Target, a DUF3892 domain-containing protein from Pseudomonas: MTEYYVTAVRHNKEDSRIIALQVRRRILEEQKVGPRVGSSREFIADLISSKTATFKTATYNKQKKFWEAGALVHVVGDNFLSTDRNDETKDNLGELPPF

Starting nanobody (VHH): QVQLVESGGGLVQAGDSLRLSCAASGRDSSLYNIAWFRQAPGKEREFVAAIKTSDGSTYYADSVRGRFTISKDNAKNTVNLRMNSLKSEDTAIYYCAAFLTDFDDGGPPHFIFEYWGQGTQVTVSS

Co-folded model of the target and the binder:
């Protein structure tokens, strides 16, 4: 199963729904992380639901100048993306920056 | 799925030496790079040292360079931090962390920390 970090999100202006995610592939056998790639929310949700790939948030600590892996992304409710399985009414990937 | 367990902390006198160990277990645990961080009371967690598993390259914070040595024991899958010439300002909880880097793609390398240990207390009395 392919593993990715989610590093940024793009929201629809009108309803604040996620429309795109910036992701980076975890290349564990080389101890590295791949380049930044944008993808649609719909494609990411499909990969999660089909169990083809997993996605985990990663956040940058500006004070320490490093990234920290966050939580696993789930598909909840009406095809929302969330790190919180308990709130099925909205997208929620925490404090990810726009891109 | 990776578990990191620190050991070797304790109470020592200024000028003493101490050896911390970070034992990594779980699936693919040997593939991660290992770093040490520390957090003193009332301060933010700060980087201490790191070792890359691919080539054994080491990195040190300026405050510990020349006094601390990080090394890997591949047979035991442990990473050790030898701390010499300890000072009272080295008093902290020491954490090991497992991380990945991006390789140079036109910018400075980034560390992405995925797993953290629970920490071990080091106290240096004067």
């Amino acid at each position: 199963m392919t593993e990715y970090y989610v590093t940024a999100v793009r929201h629809n202006k009108e309803d604040s729904r996620i429309i795109a995610l910036q992701v980076r592939r975890r290349i564990l056998e080389e101890q590295k992380v791949g380049p930044r790639v944008g993808s649609s929310r719909e494609f990411i949700a499909d990969l999660i639901s089909s169990k083809t790939a997993t996605f985990k948030t990663a956040t940058y600590n500006k004070q320490k100048k490093f990234w920290e892996a966050g939580a696993l992304v789930h598909v909840v409710g009406d095809n929302f993306l969330s790190t919180d399985r308990n709130d099925e009414t909205k997208d929620n990937l925490g404090e990810l920056p726009p891109f | 799925q990776v578990q990191l367990v620190e050991s070797g902390g304790g109470l020592v006198q200024a000028g003493d030496s101490l050896r911390l160990s970070c034992a990594a277990s779980g699936r693919d645990s040997s593939l991660y790079n290992i770093a040490w961080f520390r957090q003193a009371p009332g301060k933010e967690r700060e980087f201490v040292a790191a070792i890359k598993t691919s080539d054994g390259s080491t990195y040190y914070a300026d405050s510990v360079r020349g006094r601390f040595t990080i090394s890997k024991d591949n047979a035991k899958n442990t990473v050790n931090l030898r701390m010499n010439s300890l000072k009272s300002e080295d008093t902290a909880i020491y954490y090991c962390a497992a991380f990945l880097t991006d390789f140079d793609d036109g910018g400075p390398p980034h560390f992405i920390f995925e797993y953290w240990g629970q920490g071990t207390q080091v106290t240096v009395s004067s």

The site is mostly strand, with nonpolar surface from target Tyr5, Leu28, Val33, Phe66 and Trp67 among several arginines and lysines. The binder's CDR3 makes most of the contacts, helped by CDR1. Numbering is sequential along each chain, and residues not marked as the target's are the binder's. All structures and effects on binding are computed, not measured.

## Round 1

Evaluating p.Asp102Gly: this binder is predicted to bind more strongly than the start, and becomes the working design. Asp102 in CDR3 forms a salt bridge with target Arg24, whereas glycine only grazes target Arg24 and Val33. A charge beside that valine may cost more than the bridge repays.

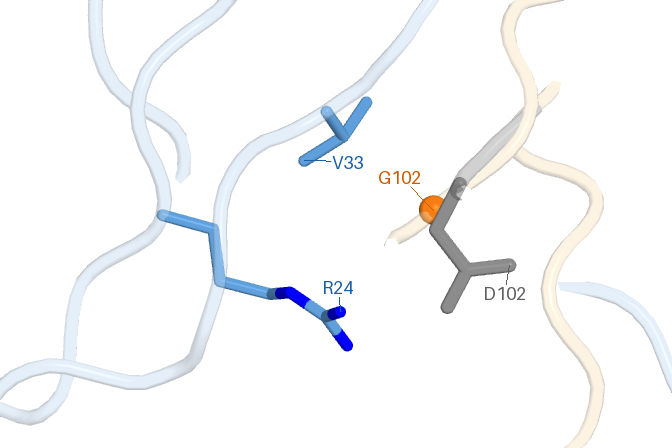
p.Asp102Gly, with the old side chain gray, the new residue orange, and target Arg24 and Val33 blue. In every panel, a dashed line is a polar contact in that particular model; the text follows the consensus of the predictions, so the two can differ.

## Round 2

With p.Pro109Met present, the binder's grip is expected to stay about the same. The CDR3 proline brushes target Tyr60, Lys65 and Trp67. Methionine adds a backbone hydrogen bond to target Trp67, perhaps offset by losses elsewhere. Proline stays.

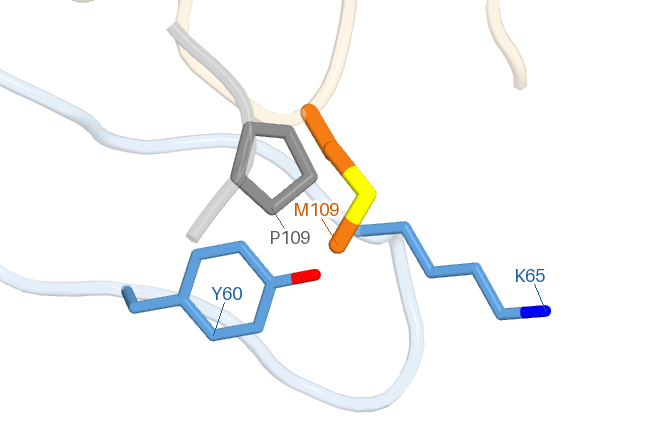
p.Pro109Met beside target Tyr60 and Lys65.

## Round 3

Looking at p.Thr101Ser, the predicted call is little change. Threonine pairs its backbone with target Gln31 and Val33, while serine keeps only the first pairing. The contacts do not explain why that loss is tolerated. Threonine stays.

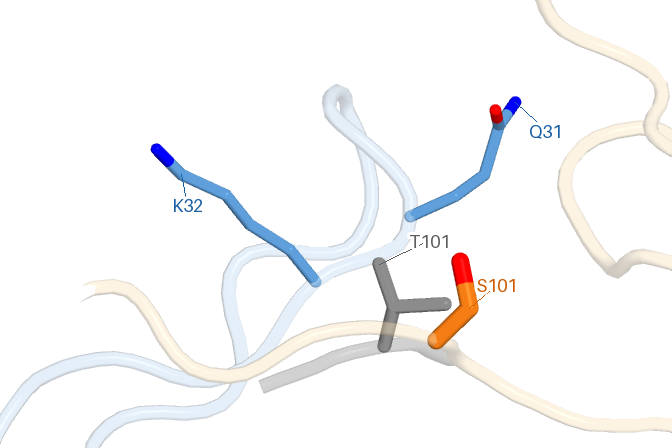
p.Thr101Ser beside target Gln31 and Lys32.

## Round 4

On this prediction, p.Phe113Glu would weaken binding. Phe113 in CDR3 rests against target Phe66 and makes backbone hydrogen bonds with target Trp67 and Ala69. Glutamate still reaches the ring but loses both bonds, suggesting that a large nonpolar side chain helps seat this stretch. Phenylalanine stays.

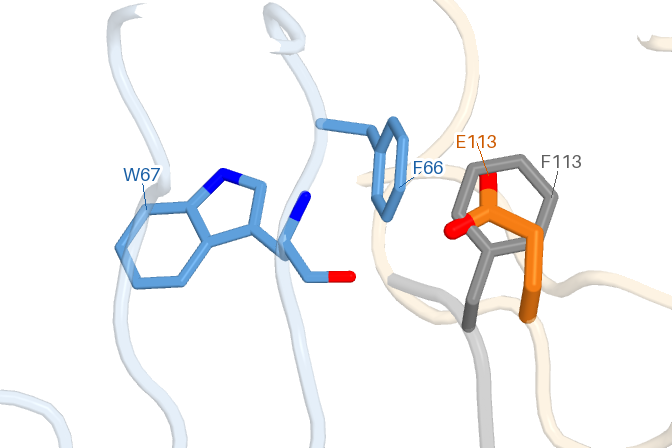
p.Phe113Glu beside target Phe66 and Trp67.

## Round 5

Evaluating p.Phe113His: modelled binding is weaker than the working design's, so the mutation is dropped. Histidine also meets target Phe66 and loses the same backbone bonds. A smaller, more polar ring is apparently no substitute.

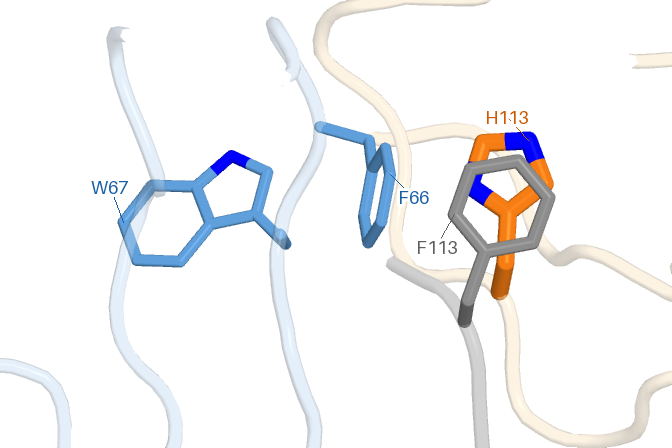
p.Phe113His beside target Phe66 and Trp67.

## Round 6

With p.Glu114Pro present, the predicted hold loosens. Glu114 in CDR3 hydrogen-bonds to target Tyr5 and forms salt bridges with target Arg26 and Lys56, whereas proline merely skims target Tyr5 and Ala69. Neighbouring Phe113 also loses its backbone bond to target Ala69, so both charge and backbone shape may matter. Glutamate stays.

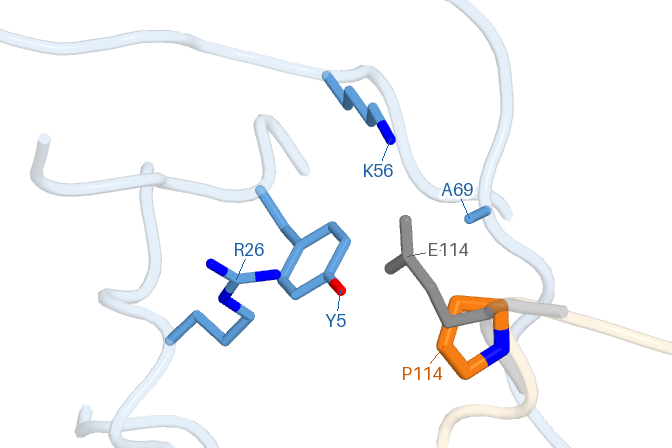
p.Glu114Pro among target Tyr5, Arg26, Lys56 and Ala69.

## Round 7

Looking at p.Gly107Ser, the prediction is essentially unchanged binding. Neither residue has a lasting target contact from this part of CDR3, which probably explains the indifference. Glycine stays.

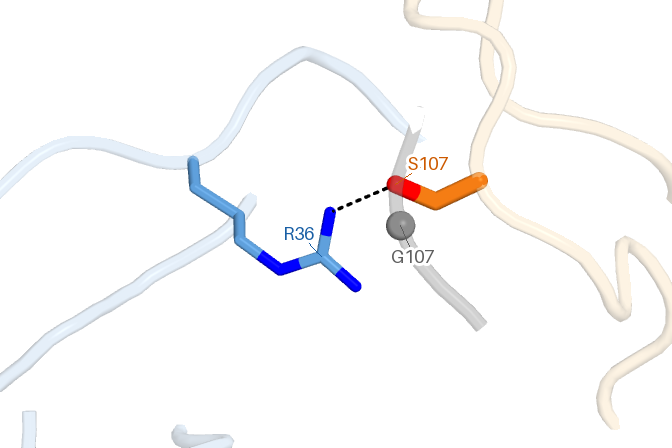
p.Gly107Ser with target Arg36.

## Round 8

On this prediction, p.Asp28Glu would make little difference. Both acids lie against target Leu28 from CDR1, and the extra methylene finds no new partner. Aspartate stays.

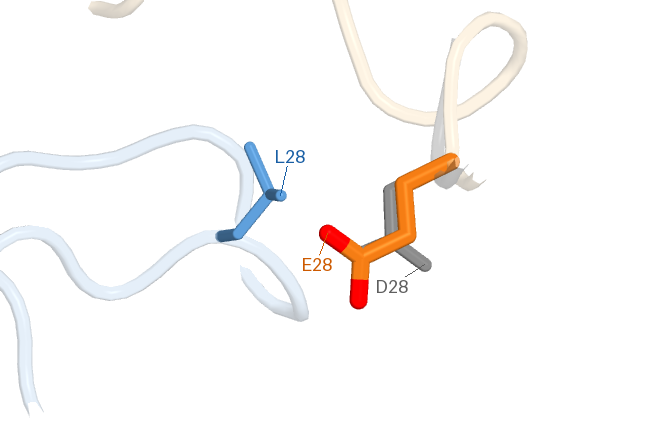
p.Asp28Glu beside target Leu28.

## Round 9

Evaluating p.Gly102Arg: this binder is predicted to bind more weakly. Like glycine, arginine scarcely reaches target Arg24 and Val33, so the contacts show no cause. Plausibly, a positive charge sits poorly between a like charge and a nonpolar group. Glycine stays.

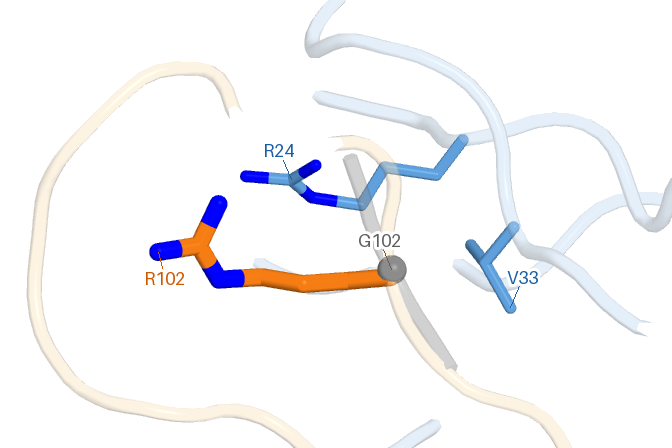
p.Gly102Arg beside target Arg24 and Val33.

## Round 10

With p.Ile112Leu present, the hold is expected to tighten, and leucine joins the working design. Isoleucine in CDR3 sits against target Tyr5, Val33 and Trp67, while leucine keeps just the two rings. No added contact explains the gain, though moving the branch away from the backbone may ease the fit.

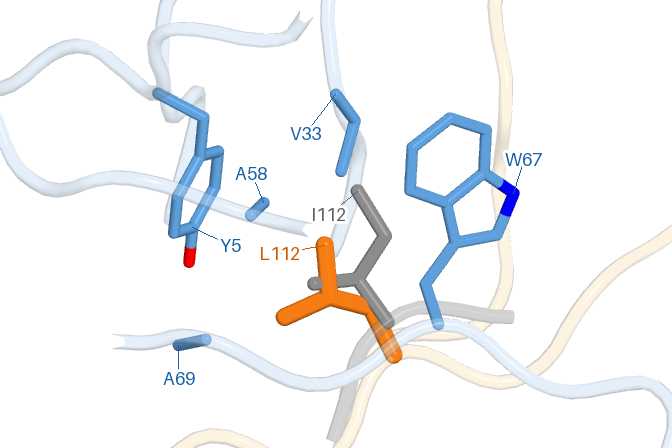
p.Ile112Leu among target Tyr5, Val33, Ala58, Trp67 and Ala69.

## Round 11

Looking at p.Phe111Pro, the predicted call is enhanced binding, and the mutation is kept. Proline preserves phenylalanine's backbone bond with target Trp67 and adds packing against target Phe66. Next door, His110 trades target Trp67 for hydrogen bonds to target Tyr60 and the backbone of target Lys65. Proline may stiffen CDR3 in a useful shape, outweighing contacts lost by framework Phe37 and Arg45.

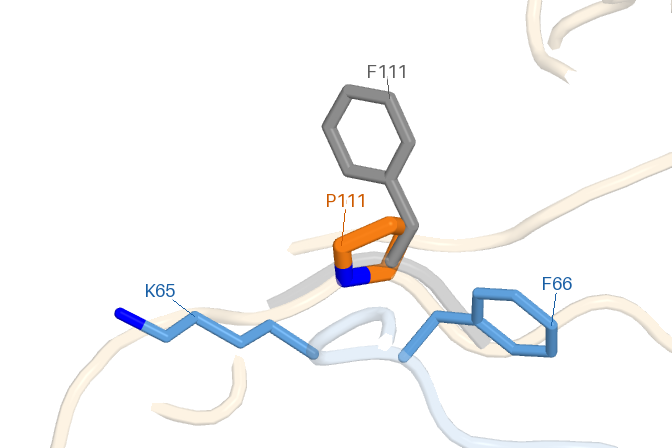
p.Phe111Pro beside target Lys65 and Phe66.

## Round 12

On this prediction, p.Phe113Val would weaken binding. Valine keeps the backbone bonds but no longer reaches target Phe66, the reverse of glutamate and histidine. Position 113 seems to need both, and among these residues only phenylalanine supplies them. It stays.

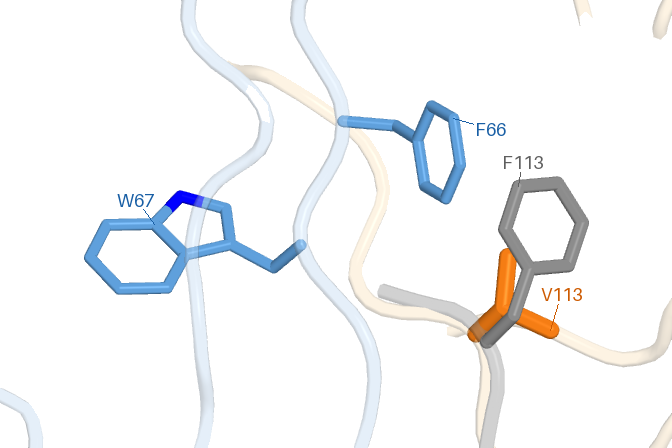
p.Phe113Val beside target Phe66 and Trp67.

## Round 13

Evaluating p.Tyr32Asp: computed binding is weaker. Tyr32 in CDR1 hydrogen-bonds to target Arg26 and covers target Leu28, while aspartate turns to target Gln31. Binder Asp28 and Leu31 also lose target Leu28, suggesting that the aromatic ring supports the whole CDR1 patch. Tyrosine stays.

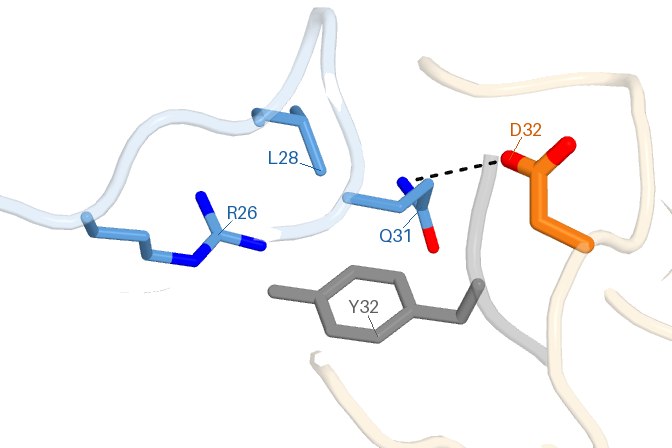
p.Tyr32Asp among target Arg26, Leu28 and Gln31.

## Round 14

With p.Asp28Glu present, now in the updated working design, the predicted hold is about the same. Glutamate keeps the contact with target Leu28 and gains a salt bridge to target Arg26, but also approaches target Glu3. Attraction and repulsion may cancel. Aspartate stays.

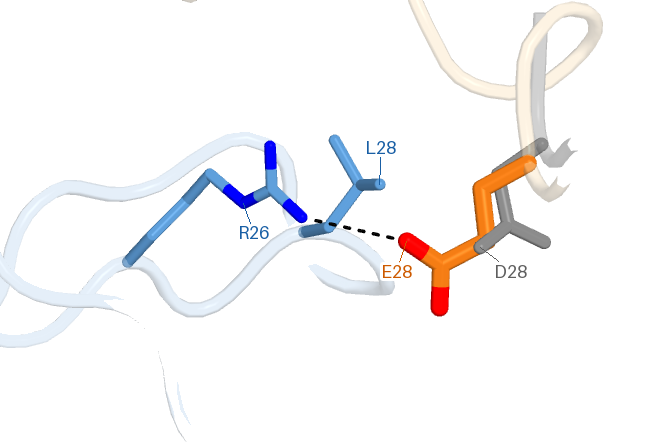
p.Asp28Glu beside target Arg26 and Leu28.

## Round 15

Looking at p.Asp105Gly, the prediction is reduced binding. Asp105 in CDR3 forms salt bridges with target Arg24 and Arg36, and glycine offers no steady contact in return. This basic patch appears to reward an acid. Aspartate stays.

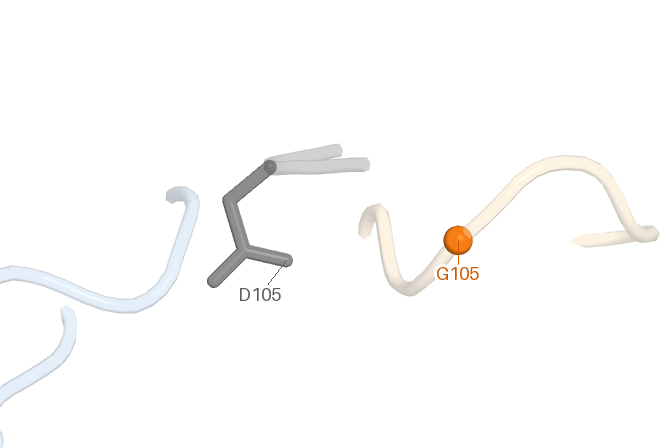
p.Asp105Gly, with the old binder laid onto the new pose and no target residue near enough to draw.

## Round 16

On this prediction, p.Gly102Ile would strengthen binding, and it is carried forward. Where glycine only skirts the surface, isoleucine nestles against target Val33 and Trp67. Thr101 regains a backbone bond with target Val33, and Phe103 shifts its packing to target Lys32. Since glycine beats both aspartate and arginine, the position seems to disfavor charge and reward nonpolar bulk.

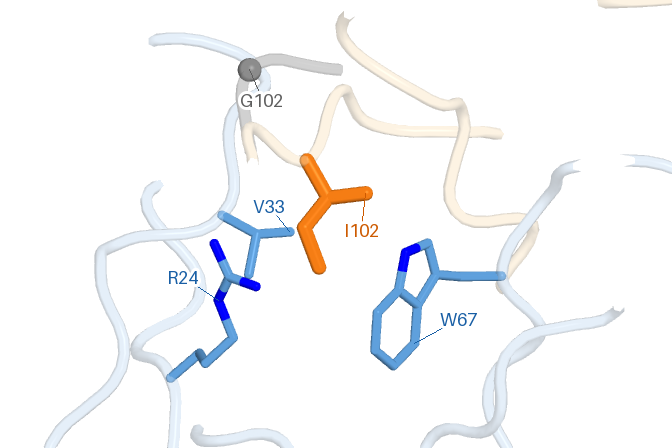
p.Gly102Ile among target Arg24, Val33 and Trp67, with the old binder laid onto the new pose.

## Round 17

Evaluating p.Tyr32Trp/p.His110Tyr/p.Leu112Phe: this binder is predicted to bind more strongly, and all three are kept. Trp32 still covers target Leu28 and replaces the hydrogen bond to target Arg26 with packing, as suits a broad ring beside a cation. Tyr110 keeps histidine's contact with target Tyr60 and leans on target Lys65 instead of bonding to its backbone. Phe112 retains target Tyr5 and Trp67 and adds target Val33, Ala58 and Ala69. Larger rings probably fill the surface better, but no single mutation can be credited.

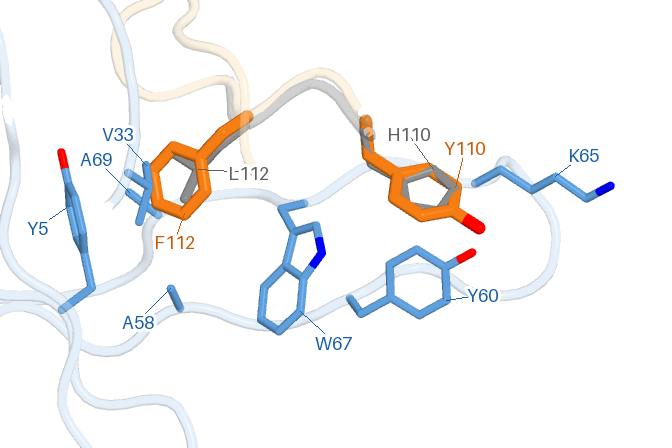
p.His110Tyr/p.Leu112Phe among target Tyr5, Val33, Ala58, Tyr60, Lys65, Trp67 and Ala69.

## Final design

The round 17 design is the best overall, predicted to bind far better than the start. It carries p.Tyr32Trp/p.Asp102Ile/p.His110Tyr/p.Phe111Pro/p.Ile112Phe.

Sequence: QVQLVESGGGLVQAGDSLRLSCAASGRDSSLWNIAWFRQAPGKEREFVAAIKTSDGSTYYADSVRGRFTISKDNAKNTVNLRMNSLKSEDTAIYYCAAFLTIFDDGGPPYPFFEYWGQGTQVTVSS

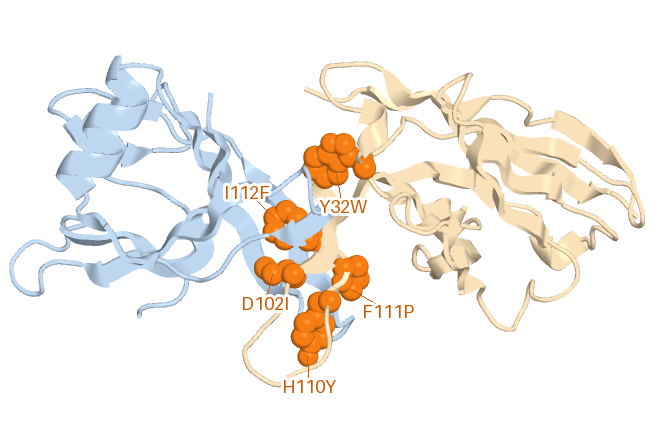
The final complex, with the target pale blue, the binder pale orange and side chains that differ from the start as orange spheres.

## What the target wants

The predictions favor a CDR3 that pairs backbone to backbone with the target's strands: position 101 with target Gln31 and Val33, and positions 111 and 113 along target Trp67 and Ala69. Around these bonds they favor nonpolar packing, with isoleucine at 102, proline at 111 and phenylalanine at 113. Leucine beats isoleucine at 112, and Phe112, Tyr110 and Trp32 are favored further as a set.

Acids are favored opposite the basic patches: Glu114 for target Arg26 and Lys56, and an aspartate for target Arg24 and Arg36, a role passing from Asp105 to Asp104 in the final model. The substitutions tried at 28, 101, 107 and 109 matter little. The predictions argue against either charge at 102, replacing Phe113, trading the ring at 32 for an acid, proline at 114 and glycine at 105.